# Side-chain replacements in a minibinder against an Actinomycetes protein

The target was the Activator of Hsp90 ATPase homologue 1/2-like C-terminal domain-containing protein from Actinomycetes.

Target sequence: MLGSLRAEDGRGVVRLEDRVRAAPDDVWSALTSRDRLAVWLGEVDGDLREGGELRARFVATGWEGVVRVRECRPGERLVVETSTPDQPDGRFEISLDVEGECTHLVVEDHGVPLDQVAAYAAGDQVHVEDLVSHLGGGERCDARARFEVLHPLYQRLGLLG

Starting binder sequence: SVKESAKRLIKLAEGLEGISEESLGLLKKHFSQVADSDDKNEQVSGFENAIEVLKKIERDNKESPELEFVQYMRELTEKNLEKAKAQ

This is the structural model for those sequences.
Amino acid sequence: MLGSLRAEDGRGVVRLEDRVRAAPDDVWSALTSRDRLAVWLGEVDGDLREGGELRARFVATGWEGVVRVRECRPGERLVVETSTPDQPDGRFEISLDVEGECTHLVVEDHGVPLDQVAAYAAGDQVHVEDLVSHLGGGERCDARARFEVLHPLYQRLGLLG
Amino acid sequence: SVKESAKRLIKLAEGLEGISEESLGLLKKHFSQVADSDDKNEQVSGFENAIEVLKKIERDNKESPELEFVQYMRELTEKNLEKAKAQ
């Protein structure tokens, strides 16, 4: 399912939502356990607690940078700030909510360069899809092939408003 | 506003490729009913009917590269239906 793209203060925001057949605690574990992150997202080194700082390297997209944990409410909300040498700082906001037998997952990627918002959305969706696959016992997708499908769709979708 | 969302949905429908002229015409008709009316019942009906057309397009185009676009449109329409009902 495609996410939505919007502009906010001259920067892009990518919003992705999914209803995952997994308990919020399992989704939370997948987002915050170093051993689980290594399976679907990449390697992290450092402190995952609120106020912590870690270095990350994502396998699927090749992103590498520093992640600072700004808010950590177990099973409910994770806010991290991201920085890389070649890009403006960004922020990911992740929210979990119980909806019956599902978890309503919302991921927002803030501070995205407007001229790259479709590419960021495609990459973000690859990661979210890999998370959902992992929670279902599956494996990561072919990220390059998936990105090549998604990127043109996001370019056609355009910004809200 | 649900009227502005309906106008955006018309533009997205016009960009769809590989769907029948009949289905496109029905989508535009139902979204225009929402966009052109201040009546809650007409807005609700327009969204409900558009959702059924989008579901049919999904069933008929399961292998289409357009499928994810149609699914996005249906989800957005469902969210706006709930907004219209809550007015």

All structures and binding effects here were computed, and confirming them would take experiments.

## Step 1: E75K

Replacing Glu75 in binder helix 4 with lysine left computed binding about level, and the parent sequence, the best design so far, was retained. Both side chains rested against target Met1, suggesting that this contact did not depend on charge. Binder Phe69 also traded target Leu153 for Leu2.

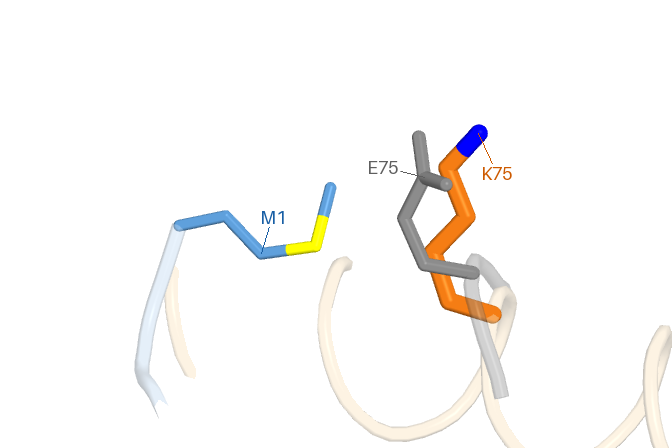
E75K beside target Met1, with the old side chain gray, the new one orange and the target's residues blue. The close-ups each come from a single predicted structure, whose polar contacts are dashed; the text goes by what most predictions agree on, which may be fewer bonds.

## Step 2: K79D

Predicted affinity hardly moved with K79D in helix 4, which was not kept. Lys79 had formed a salt bridge with target Glu17, whereas aspartate found no lasting partner. That bridge apparently contributed little.

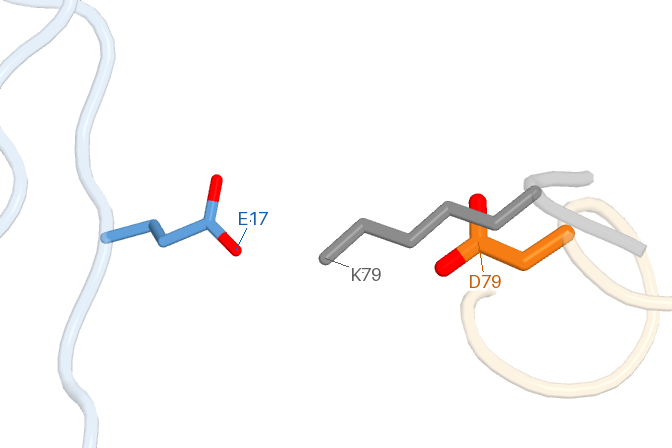
K79D shown with target Glu17.

## Step 3: F69L

With F69L in helix 4, the modelled interface improved, and this variant became the parent sequence. Phe69 had lain against target Leu153, Arg156 and Leu157, while the smaller leucine touched target Leu2 instead. The contacts alone did not explain the gain, though leucine may have fitted this largely hydrophobic patch more easily than a rigid ring.

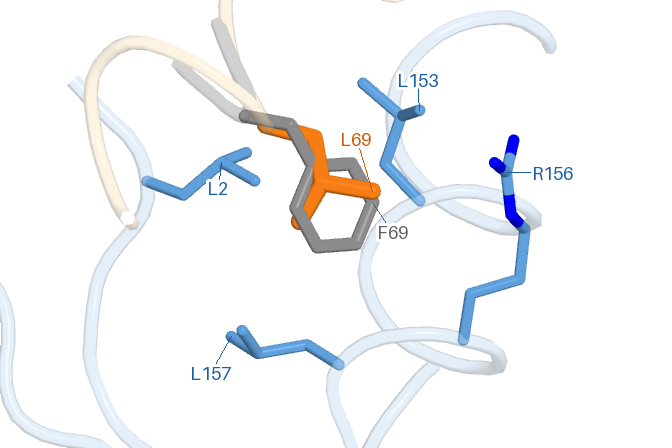
F69L among target Leu2, Leu153, Arg156 and Leu157.

## Step 4: L12K

The modelled interaction got much weaker when Leu12 in helix 1 became lysine, so leucine stayed. Its nonpolar contact with target Leu157 gave way to a hydrogen bond to that residue's backbone. Binder Arg8 meanwhile lost its hydrogen bonds to the backbone of target Leu157 and Gly158 and came against Gly161. The new bond probably could not repay those losses.

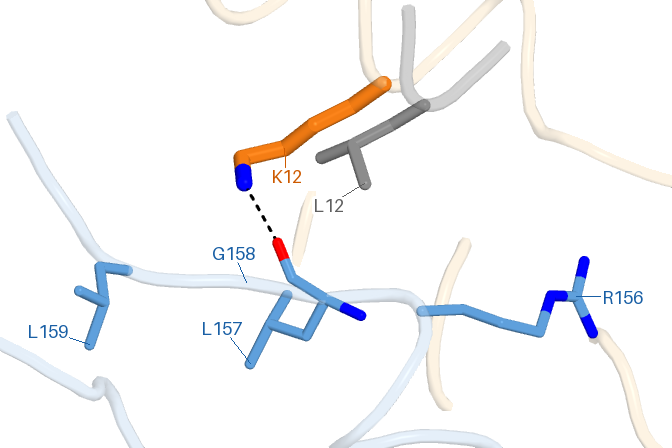
L12K near target Arg156, Leu157, Gly158 and Leu159.

## Step 5: Y72K

Predicted affinity rose sharply with Y72K in helix 4, and the replacement was carried forward. Like tyrosine, lysine lay against target Leu2 and Leu157 and hydrogen-bonded to Ser4, but it added hydrogen bonds to the backbone of Leu2 and Gly3. Its flexible chain likely preserved the packing while delivering an amino group to exposed carbonyls.

Elsewhere, binder Arg8 gained a hydrogen bond to the backbone of target Leu159, binder Leu76 met target Leu160, and binder Leu69 moved from target Leu2 to Leu157.

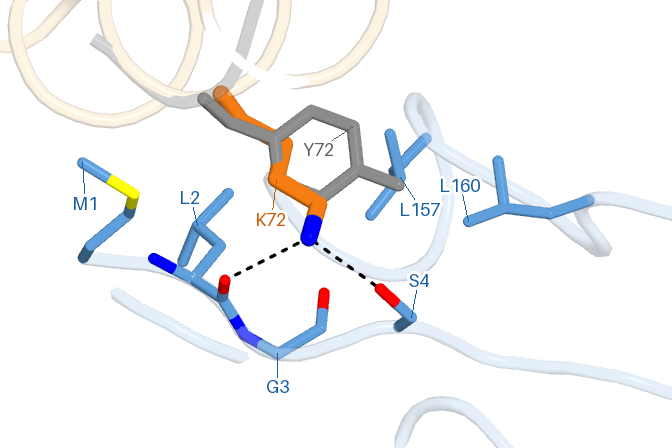
Y72K with target Leu2, Gly3, Ser4 and Leu157.

## Step 6: K72A

Cutting Lys72 back to alanine sent computed binding down steeply, and the parent sequence stood. Alanine still touched target Leu2 but lost Leu157 and all of lysine's hydrogen bonds, presumably because a methyl group offered neither reach nor a donor.

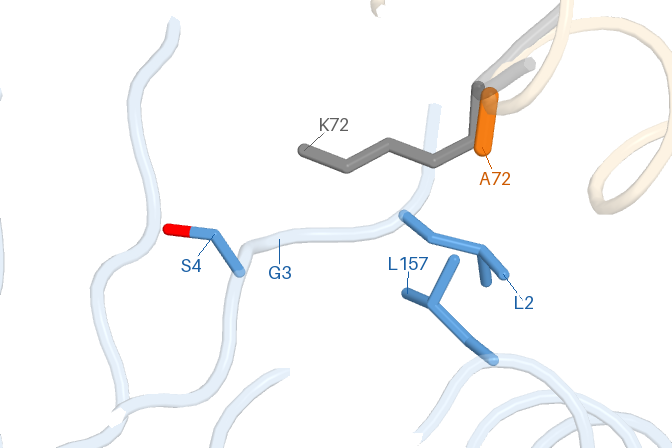
K72A facing target Leu2, Gly3, Ser4 and Leu157.

## Step 7: K72L

The K72L variant was expected to be a much weaker binder and was set aside. Leucine preserved the packing with target Leu2 and Leu157 but none of the hydrogen bonds, which pointed to lysine's polar tip as the important feature. Neighbouring contacts also shifted: among other changes, binder Leu69 left target Leu157 and binder Lys79 came near the like-charged target Arg15.

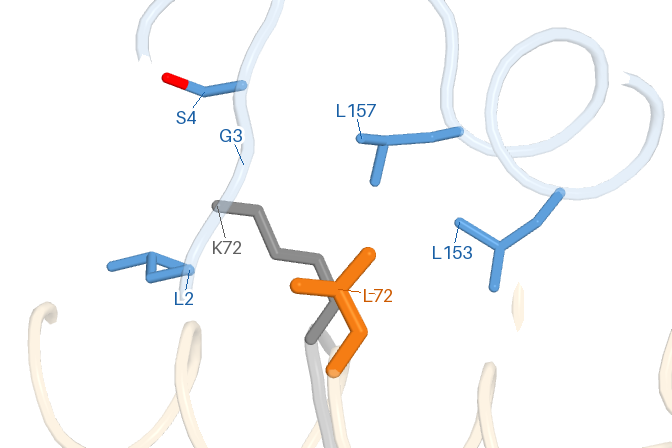
K72L alongside target Leu2, Gly3, Ser4, Leu153 and Leu157.

## Step 8: G15Q

Glutamine in place of Gly15 in helix 1 made the modelled interface deteriorate, so glycine remained. The hydrogen bond from this position's backbone to target Arg156 survived, but the added side chain gained nothing, and binder Leu69 lost target Leu157. The extra bulk may have disturbed nearby packing.

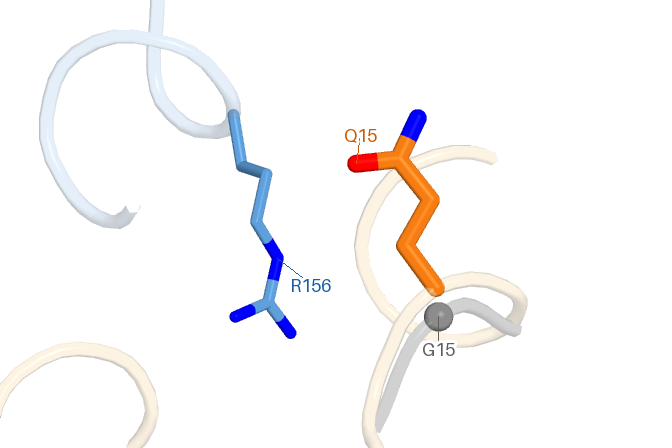
G15Q next to target Arg156.

## Step 9: L69N

Predicted affinity fell a long way with L69N, which was discarded. Leu69 had contacted target Leu157, but the asparagine variant could not be placed reliably on the target, leaving its contacts unknown. A polar amide was plausibly a poor match for these leucine-rich surroundings.

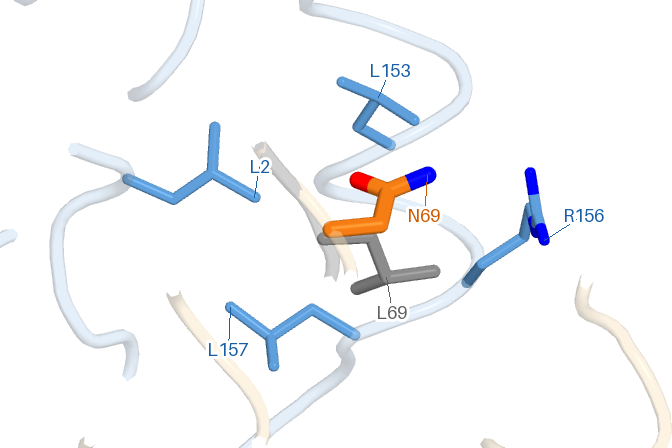
L69N laid onto the parent sequence's pose, with target Leu2, Leu153, Arg156 and Leu157.

## Step 10: R8Y

R8Y in helix 1 left the modelled interaction essentially unchanged, and arginine was retained. Tyrosine kept the contact with target Leu160 and the hydrogen bond to the Leu157 backbone, while losing the bond to the Leu159 backbone. Neither that bond nor the positive charge seemed essential.

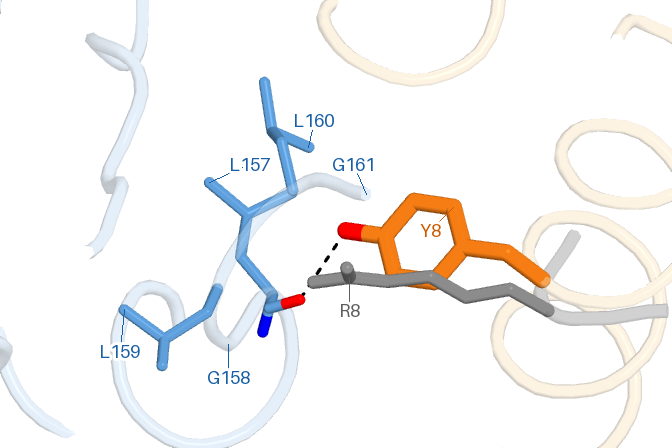
R8Y beside the target stretch from Leu157 to Gly161.

## Step 11: E75M

Computed binding held roughly steady when Glu75 became methionine, and the parent sequence was unchanged. Methionine leaned on target Met1 just as glutamate had. Acidic, basic and nonpolar side chains had now all made this contact, suggesting a tolerant position.

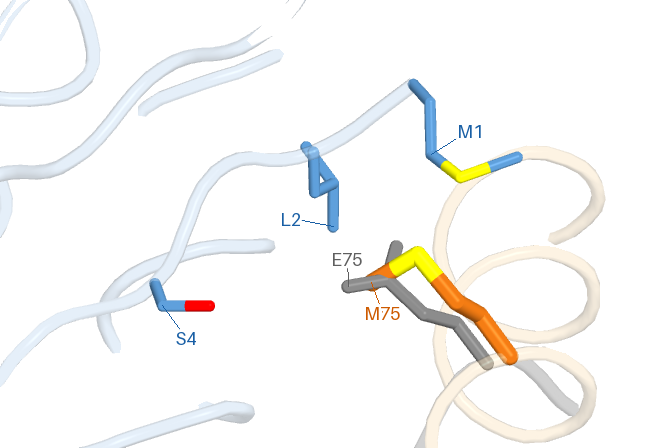
E75M with target Met1, Leu2 and Ser4.

## Step 12: E66M

The modelled interaction got stronger with E66M in helix 4, which entered the parent sequence. Glu66 had formed a salt bridge with target Arg156. Methionine packed against that arginine instead, and the binder's own Glu17, in a loop, took over the bridge. The gain may have come from giving Arg156 both a nonpolar neighbour and a charged partner.

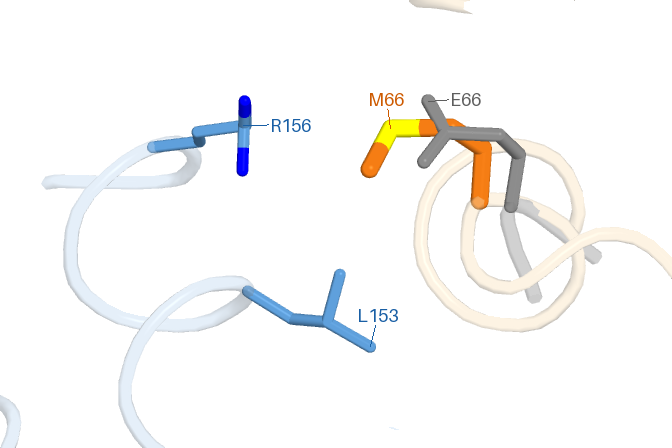
E66M near target Leu153 and Arg156.

## Step 13: K72I

Isoleucine at binder position 72 caused a large fall in predicted affinity and was rejected. No dependable binding arrangement emerged, so contacts could not be compared. An isoleucine side chain could not have supplied lysine's hydrogen bonds to target Leu2, Gly3 and Ser4, a likely reason for the loss.

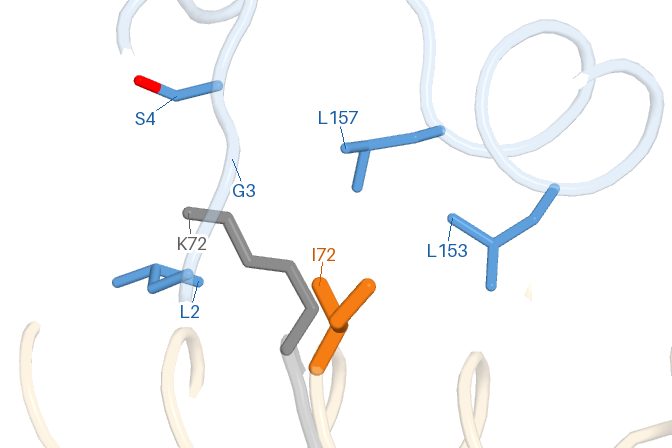
K72I shown with target Leu2, Gly3, Ser4, Leu153 and Leu157.

## Step 14: K72H

Computed binding went down with K72H, and lysine stayed. Histidine maintained the packing with target Leu2 and Leu157 and the hydrogen bond to the Leu2 backbone, but lost the bonds to Gly3 and Ser4. It appeared to be only a partial substitute, even though binder Arg8 gained a bond to the backbone of target Leu157 and binder Leu69 reached target Leu2.

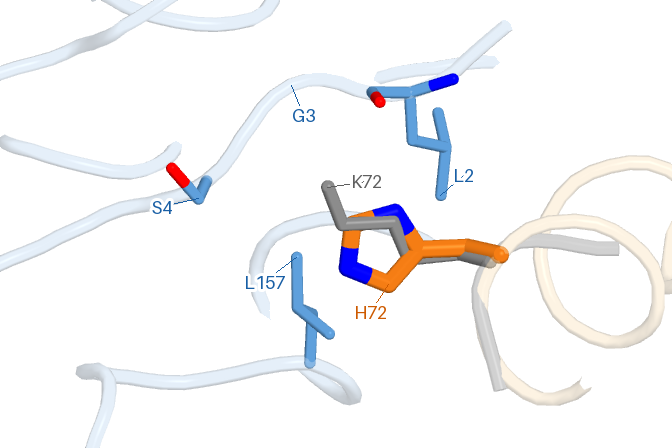
K72H among target Leu2, Gly3, Ser4 and Leu157.

## Step 15: L12K

Tried on the updated parent sequence, L12K made the modelled interaction weaker and was not adopted. This time lysine preserved leucine's contact with target Leu157 while also bonding to its backbone, and binder Leu69 picked up target Leu2. The retained packing might explain a milder loss than in step 4, with the cost of partly burying a charge possibly common to both.

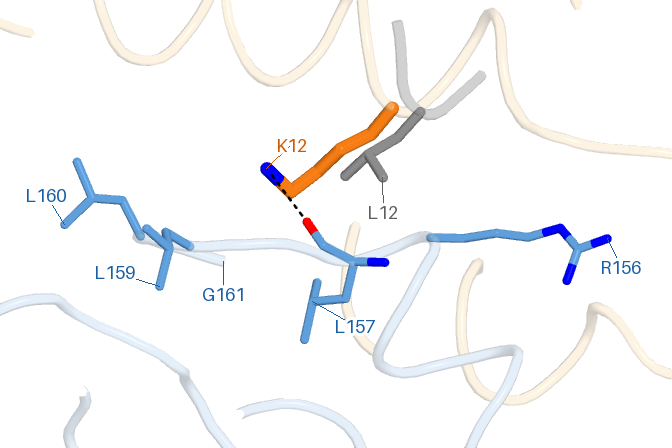
L12K alongside target Arg156, Leu157, Leu159, Leu160 and Gly161.

## Step 16: E68R

The modelled interface deteriorated badly with E68R in helix 4, so glutamate was kept. Glu68 had formed a salt bridge with target Arg146 despite lying near target Glu129. Arginine still touched target Leu2 but put a positive charge beside Arg146, and binder Lys72 lost its bond to the backbone of target Gly3. Turning attraction into repulsion probably did much of the damage.

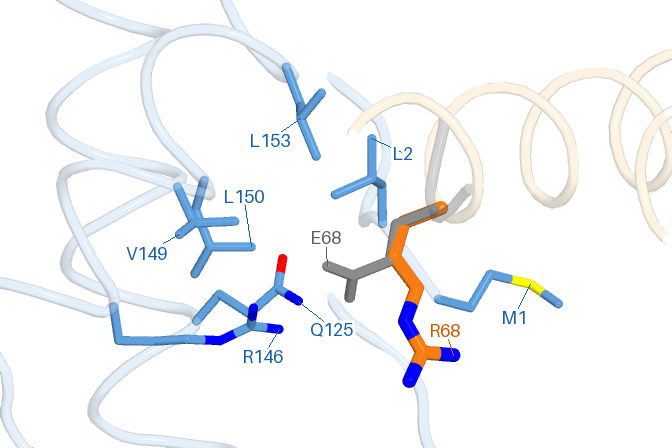
E68R with target Leu2, Arg146 and surrounding residues.

## Step 17: L69Y

With tyrosine replacing Leu69, the design was expected to be a weaker binder, and the parent sequence stood. Both residues contacted target Arg156 and Leu157, so the contacts offered no explanation. Together with the phenylalanine result, this suggested that an aromatic ring fitted less well here than leucine.

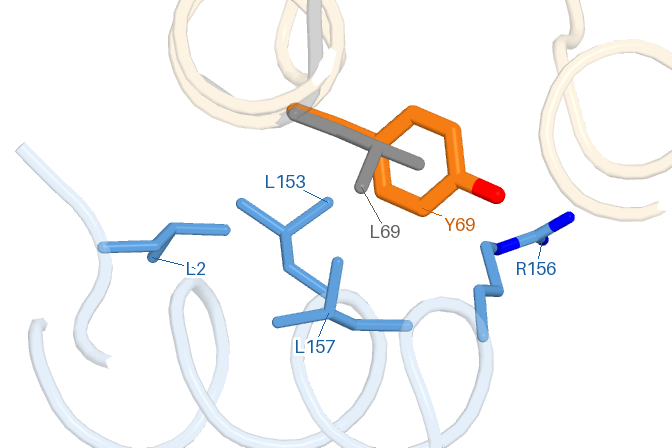
L69Y facing target Leu2, Leu153, Arg156 and Leu157.

## The resulting design and what the predictions favored

The best design of the series carried E66M+F69L+Y72K. It was expected to be a much stronger binder than the starting sequence, and its interface was modelled with confidence.

Final binder sequence: SVKESAKRLIKLAEGLEGISEESLGLLKKHFSQVADSDDKNEQVSGFENAIEVLKKIERDNKESPMLELVQKMRELTEKNLEKAKAQ

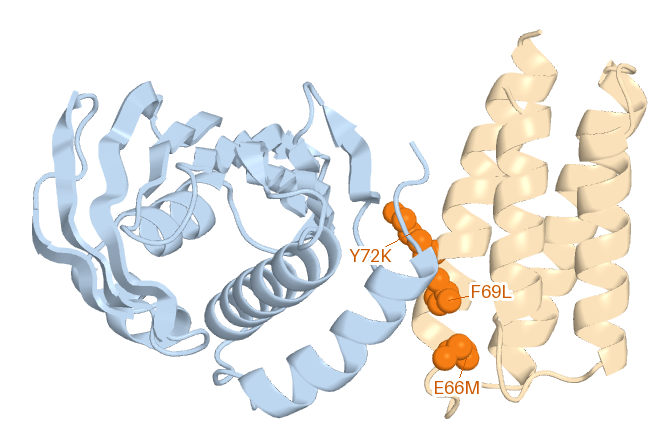
The whole final complex, with the target pale blue, the binder pale orange and the side chains of E66M+F69L+Y72K as orange spheres.

Binder helix 4 carried most of the interface. The predictions strongly favored lysine at position 72, where it lay across target Leu2 and Leu157 and hydrogen-bonded to the Leu2 to Ser4 segment. They also favored glutamate at binder position 68 opposite target Arg146, a medium-sized aliphatic residue such as leucine at 69, and methionine at 66 against target Arg156, with binder Glu17 supplying the countercharge. In helix 1, they preferred leucine at 12, against target Leu157, and glycine at 15.

Binder positions 8, 75 and 79 tolerated the replacements tried, while binder Leu76, which touched target Leu160, went untested. The predictions argued against nonpolar or aromatic side chains at 72, an aromatic ring or a small amide at 69, positive charge at 12 or 68, and glutamine at 15.